The target is the small ribosomal subunit protein bS16 from Candidatus Bipolaricaulota, a component of the bacterial ribosome.

Target sequence: MAVKIRLKRMGKKRQPSYRIVVVEAASKRDGKTIDEIGHFNPLAEPEEIQLDIEAALEWLRRGAQPTPAARRLLSRMGVMKAFHEERFGRGAPEATAETPQAEEPGEEG

Starting nanobody: EVQLVESGGGLVQPGGSLTLSCAASGFTDRIKLMAWYRQAPGKKRELVAYILSSGRTVYMKSVKGRFTISRDNAKNSVYLQMNSLRAEDTAVYYCAAQTRGSYPFYWGQGTLVTVSS

The two are predicted to dock like this:
């Protein structure tokens, strides 16, 4: 079943804040939340962004579709780039040394 | 008290190198993710790189191949080796950490990196 990642408005009327949530795409009635993966306060200085990056990546791997607002936030936090690199990073350009050896592994030593 | 303390920022010439360090203290839970974000003048804060406790790393495209993130789990410290610096790398660099089972990011206060001749 398809799921979406979106921002759920919370907080005060003059100080909106958002939870970053995962919901079923077909959910029309109450937008039942499957998971909460973060919090976003755009009015804080600096902007308060709280995100479980691993959870977000895992949901994306399972086919979750971020809404435009959620996608923009995920991109700023690096999640969309990380997800893209995971899917293509296994076949990353051979010229890059950051593949499995980027950690300077000691080999099987 | 949870604290993240960045150090190593400063003025450097284009093409130069700089190492940022961040020490985490006061955490009672294991730190799952440590990261560097940056905010350039007039821009929003954005990821530079993160590193998981497993050692897995992710880099933003513009720094891949030039920057290397690493961490010392015993000291709860994260480092950013920045090479081939460019003017567009000028920013305040923020350390961040996330514990397992929690989505609050803990943020440092930032360290300024200026790349200028």
């Amino acid at each position: 079943m398809a799921v979406k990642i979106r921002l759920k408005r919370m907080g005060k009327k003059r100080q909106p804040s958002y939870r970053i949530v995962v919901v079923e795409a077909a959910s029309k009635r109450d937008g039942k939340t499957i998971d909460e993966i973060g919090h976003f306060n755009p009015l804080a200085e600096p902007e308060e962004i709280q995100l479980d990056i691993e959870a977000a990546l895992e949901w994306l791997r399972r086919g979750a579709q971020p809404t435009p607002a959620a996608r923009r936030l995920l991109s700023r936090m690096g999640v969309m780039k990380a997800f893209h690199e995971e899917r293509f990073g296994r076949g990353a350009p051979e010229a890059t040394a950051e593949t499995p050896q980027a950690e300077e592994p000691g080999e099987e030593g | 008290e949870v604290q993240l303390v960045e150090s190593g920022g400063g003025l450097v010439q284009p093409g130069g190198s700089l190492t940022l360090s961040c020490a985490a203290s006061g955490f009672t839970d294991r730190i799952k993710l440590m990261a560097w974000y940056r905010q350039a003048p007039g821009k929003k804060r954005e990821l530079v790189a993160y590193i998981l406790s497993s050692g897995r790393t992710v880099y933003m495209k513009s720094v891949k191949g030039r920057f290397t993130i690493s961490r010392d789990n015993a000291k709860n410290s994260v480092y950013l080796q920045m090479n081939s610096l460019r003017a567009e790398d000028t920013a305040v660099y923020y350390c961040a950490a996330q514990t397992r089972g929690s989505y609050p990011f803990y943020w440092g206060q930032g360290t300024l990196v200026t790349v200028s001749s």

The site spans two target strands, E36 to H39 and I49 to L51, and the neighboring helices and loops. It offers exposed backbone, hydrophobic side chains at I53 and M77, and acids including D52, E54 and E86. Numbering is sequential along each chain rather than by an antibody scheme. None of these nanobodies has been made or assayed; structures and binding effects alike are computed.

## Trial 1: L52Y and Q98R

Binder L52 in CDR2 rests against target E54, while binder Q98 in CDR3 hydrogen-bonds to the backbone of target L51 and I53. Together, L52Y and Q98R are predicted to diminish binding. The variant has no reliable placement, so crowding by the larger side chains is only a guess.

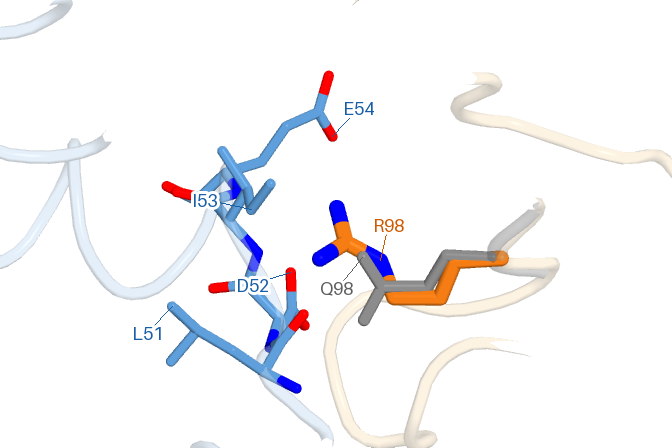
Q98R near target L51 to E54, with the variant overlaid on the earlier pose, the old side chain gray, the new one orange and target residues blue. Each close-up shows one of several predicted models, with close polar atoms joined by dashes; the discussion ignores those that don't recur across predictions.

## Trial 2: T57P and P104Y

Binder T57 has no lasting contact with the target, and binder P104 only grazes target Q50. The pair T57P and P104Y is predicted to boost binding, and both are carried forward. The new tyrosine packs against target Q50, while the new proline makes no steady contact. The nanobody shifts, gaining hydrogen bonds from its S53 to target E54 and from its Y50, in place of its Y37, to the target M77 backbone. Either substitution could be responsible.

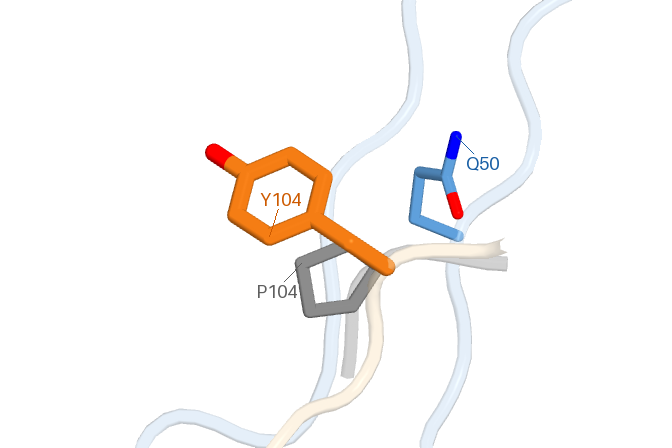
P104Y beside target Q50.

## Trial 3: K32H

Binder K32 in CDR1 forms a salt bridge with target D52. Against the best design so far, K32H is predicted to diminish binding. Histidine hydrogen-bonds to target E54 instead, and binder S53 loses its bonds to that residue. A mostly neutral ring is probably a poor replacement for a positive charge on this acidic patch.

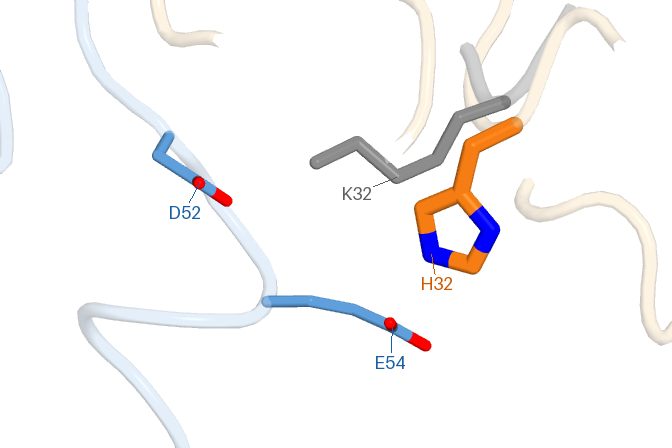
K32H with target D52 and E54.

## Trial 4: R56F and Y103D

Binder R56 pairs with target E86. Binder Y103 hydrogen-bonds to target E36 and lies across both strands. R56F with Y103D is predicted to diminish binding. In a shifted pose, the phenylalanine meets target E85 and the aspartate touches only target G38, L51 and D52. The lost salt bridge, the smaller footprint and an acid placed among acids may all contribute.

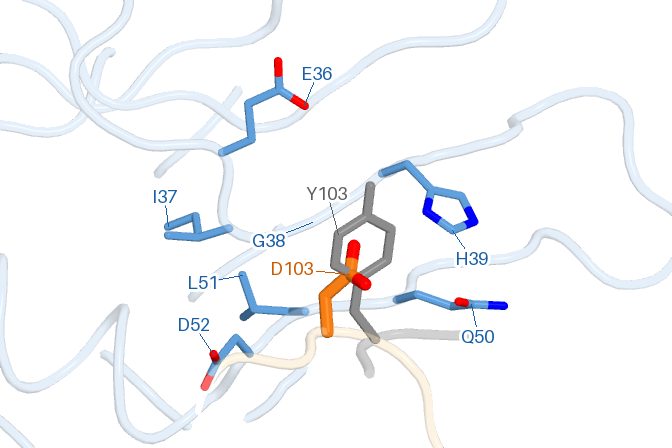
Y103D against target E36 to H39 and Q50 to D52.

## Trial 5: V58T and Y103T

V58T changes a binder valine that sits against target G78 and A82, and Y103T replaces the ring spanning the strands. The combination is predicted to diminish binding. The pose moves, and binder T58 has no stable contact. Binder T103 makes a main-chain hydrogen bond with target L51 but covers less surface, suggesting a packing cost at both positions.

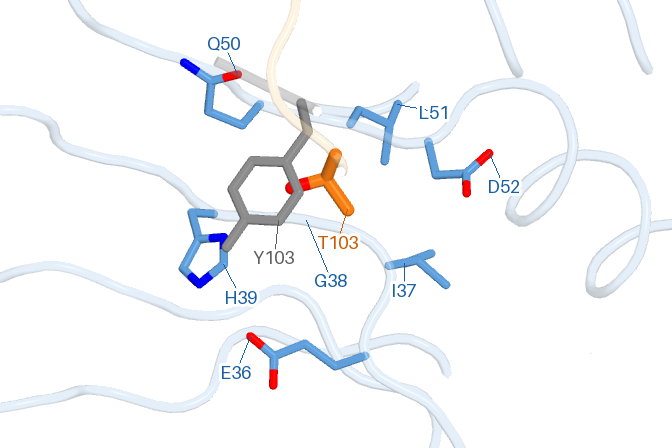
Y103T against target E36 to H39 and Q50 to D52.

## Trial 6: K32H and Q98K

K32H and Q98K replace the binder's partners for target D52 and the target L51 backbone, respectively. They are predicted to diminish binding sharply, and no dependable pose emerges. The drop exceeds that of K32H alone, which suggests that lysine cannot stand in for the glutamine amide here.

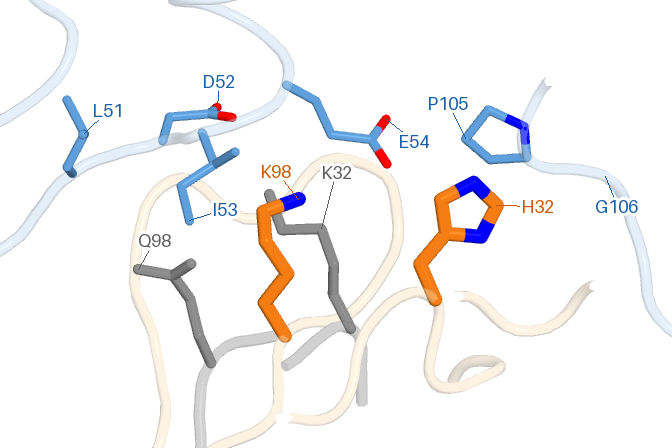
Q98K and K32H, with target residues including L51 to E54.

## Trial 7: Q98N

Binder Q98 reaches the backbone of target L51, and Q98N shortens it by one methylene. This is predicted to diminish binding. Asparagine only brushes target L51, D52 and I53, and binder Y50 loses its bond to target M77. Since the amide is retained, reach seems to be what is missing.

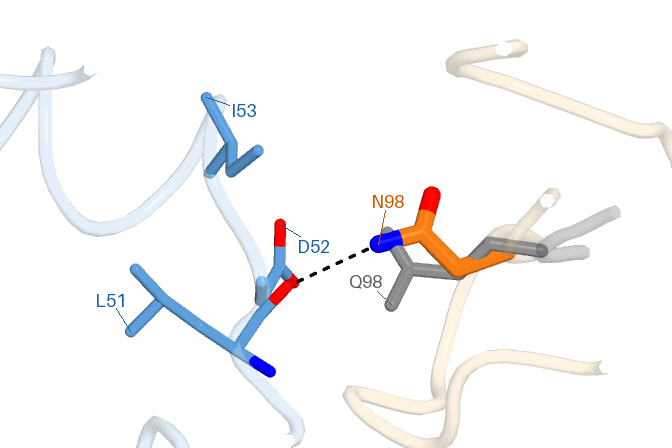
Q98N near target L51, D52 and I53.

## Trial 8: Y103N

Y103N puts a small amide in place of the binder ring that covers the strands and bonds to target E36. On its own, it is predicted to diminish binding greatly. The pose is too uncertain to read contacts from, but loss of the broad aromatic surface is a plausible cause.

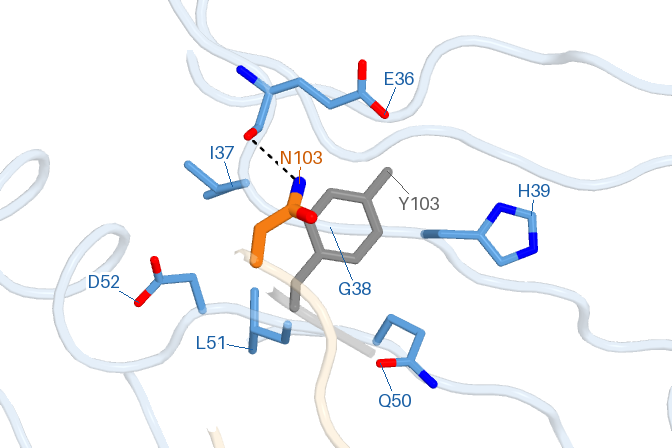
Y103N with target E36 to H39 and Q50 to D52.

## Trial 9: V58T and Y103A

V58T again alters the valine beside target G78 and A82, now with Y103A replacing the ring over the strands. The pair is predicted to diminish binding by a wide margin. The nanobody shifts, its T58 skims target R90, and its A103 makes only a main-chain bond with target L51. Set beside trial 5, this suggests that even threonine's limited packing at binder position 103 is worth something.

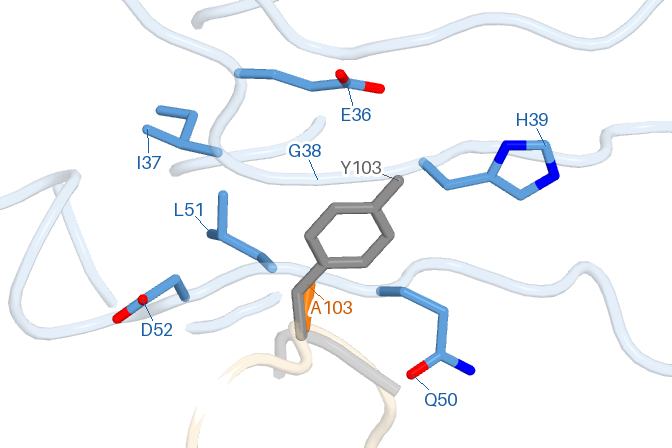
Y103A with target E36 to H39 and Q50 to D52.

## Trial 10: F105V

Binder F105 touches target M77 and hydrogen-bonds through its backbone to target Q50. F105V is predicted to leave binding about the same, and it is not kept. Valine packs against target Q50 instead, so this ring appears dispensable.

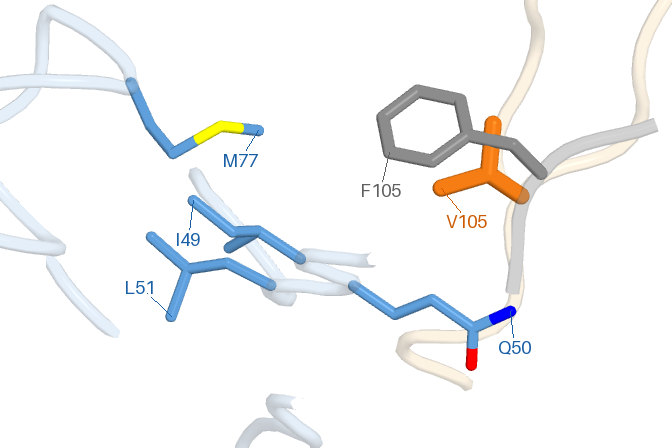
F105V among target I49, Q50, L51 and M77.

## Trial 11: Y103F

Y103F removes the hydroxyl from the binder tyrosine that spans the strands and bonds to target E36. It is predicted to boost binding and joins the best design so far. Phenylalanine gives up that hydrogen bond but keeps the whole footprint and adds a main-chain bond with target L51. The ring seems to be the valuable part, and it may settle better without the hydroxyl.

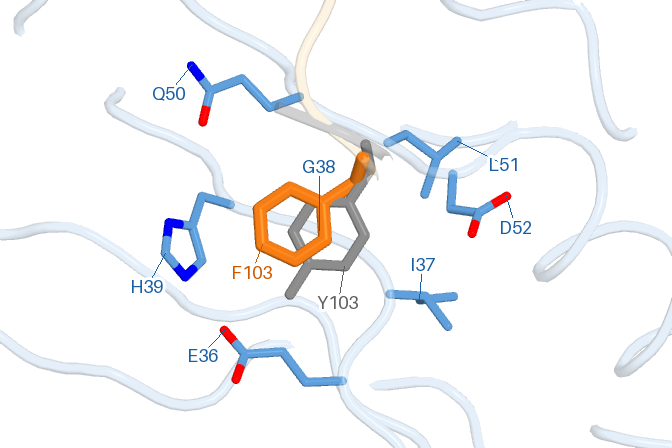
Y103F against target E36 to H39 and Q50 to D52.

## Trial 12: R56K and Q98M

Binder R56 now engages both target E86 and the target A82 backbone, and binder Q98 bonds to target L51. R56K with Q98M is predicted to diminish binding. The pose changes, leaving the lysine near the like charge of target R61 and the methionine against target D52. Neither reproduces the earlier polar contacts, which likely explains the result, though their shares cannot be separated.

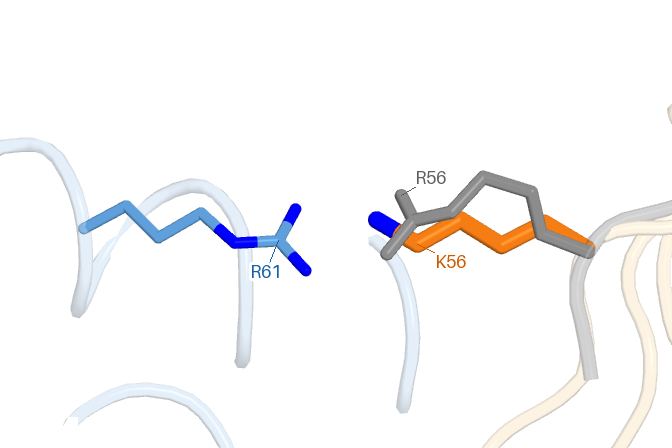
R56K near target R61, with the earlier binder overlaid on the new pose.

## Trial 13: Y50K and Y59I

Binder Y50 leans on target I53 and hydrogen-bonds to the backbone of target M77 and G78, while binder Y59 hardly reaches target K81. Y50K and Y59I are predicted to diminish binding severely. No trustworthy pose is available to explain this, although a charge beside hydrophobic target I53 could be costly.

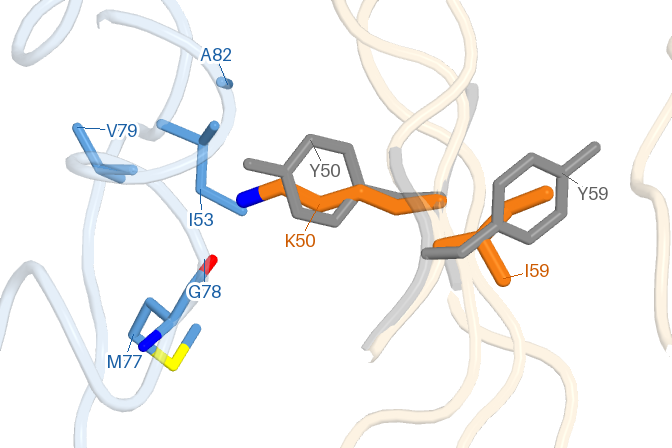
Y50K and Y59I overlaid on the earlier pose, near target I53, M77, G78, V79 and A82.

## Trial 14: Y50M and Y59T

Y50M and Y59T replace the same two tyrosines, one against target I53 and the other at the fringe of target K81. They are predicted to boost binding, and both are kept. Methionine packs against target I53 and G78, the threonine's backbone hydrogen-bonds to target K81, and binder Y37 regains contact with target M77. Nonpolar packing apparently suffices at binder position 50, at least alongside this threonine.

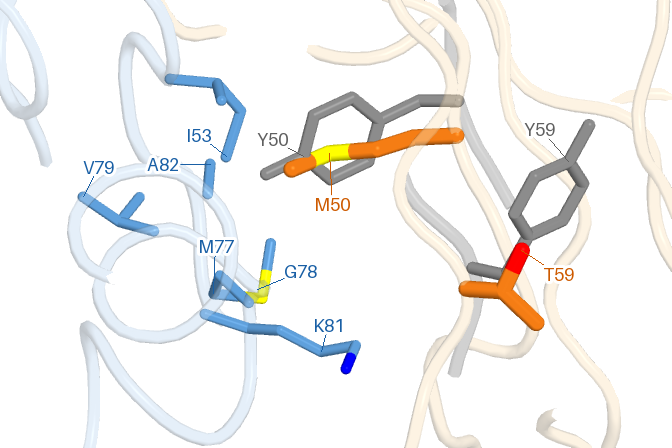
Y50M and Y59T near target I53, M77, G78, V79, K81 and A82.

## Trial 15: R56N and Q98I

In the best design so far, binder R56 bonds to target A82 and E86, despite lying near target R61 and R90. Binder Q98 bonds to the backbone of target L51 and I53. R56N with Q98I is predicted to diminish binding markedly. Asparagine finds no steady partner, and isoleucine merely packs against target I53. As in trial 12, losing both polar anchors is the likely reason.

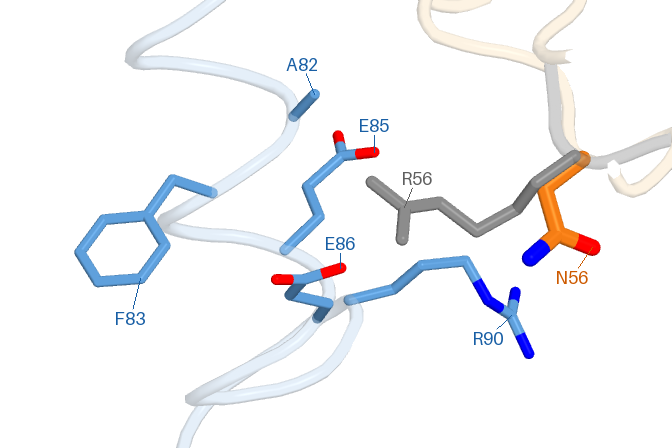
R56N with target A82, F83, E85, E86 and R90.

## Trial 16: T59Y

Binder T59 bonds through its backbone to target K81, and T59Y restores the original tyrosine. The reversal is predicted to diminish binding. Tyrosine lacks that bond and only grazes target K81 and E85. This isolates a contribution from threonine, perhaps because a smaller side chain lets the backbone approach, but leaves the separate effect of Y50M unknown.

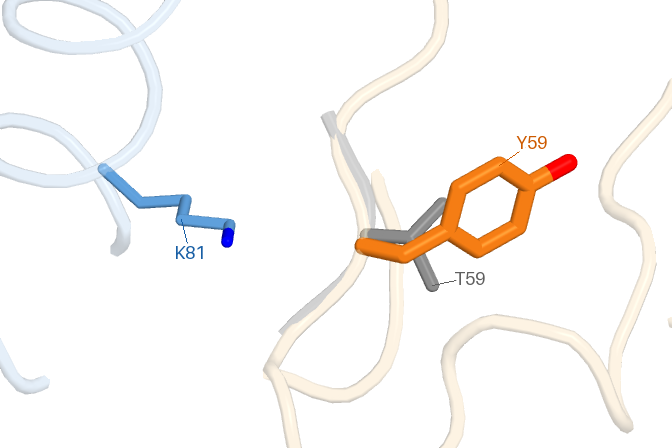
T59Y beside target K81.

## The final design and what the target wants

The best design overall comes from trial 14. It carries Y50M, T57P, Y59T, Y103F and P104Y, which together are predicted to boost binding greatly over the start, with a confidently modelled interface.

Final sequence: EVQLVESGGGLVQPGGSLTLSCAASGFTDRIKLMAWYRQAPGKKRELVAMILSSGRPVTMKSVKGRFTISRDNAKNSVYLQMNSLRAEDTAVYYCAAQTRGSFYFYWGQGTLVTVSS

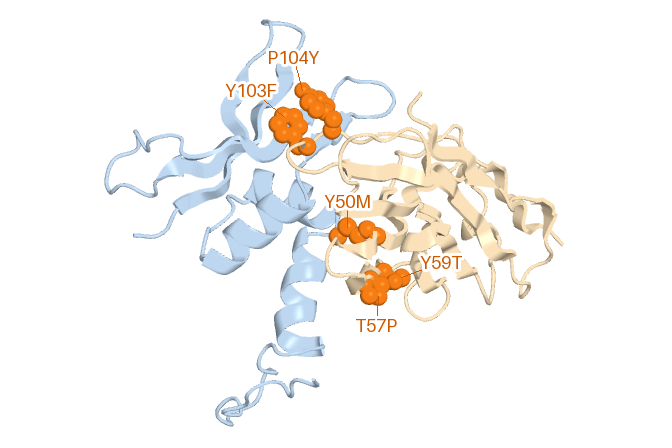
The final complex, with the target pale blue, the binder pale orange and side chains that differ from the start as orange spheres.

Along the target strands, the predictions favor an aromatic ring at binder position 103, preferably phenylalanine, and a glutamine at 98 to reach the backbone of target L51 and I53. They favor binder K32 opposite target D52 and binder R56 opposite target E86, although the evidence for the arginine comes only from paired substitutions.

Over the helices, they favor binder M50 against target I53 together with binder T59 beside target K81. Binder P57 and Y104 are supported only as a pair, and position 105 accepts valine about as well as phenylalanine. The binder changes to avoid are small or charged residues at 103, replacing the amide at 98 or shortening its reach, giving up those two salt bridges and, more tentatively, a charge at 50.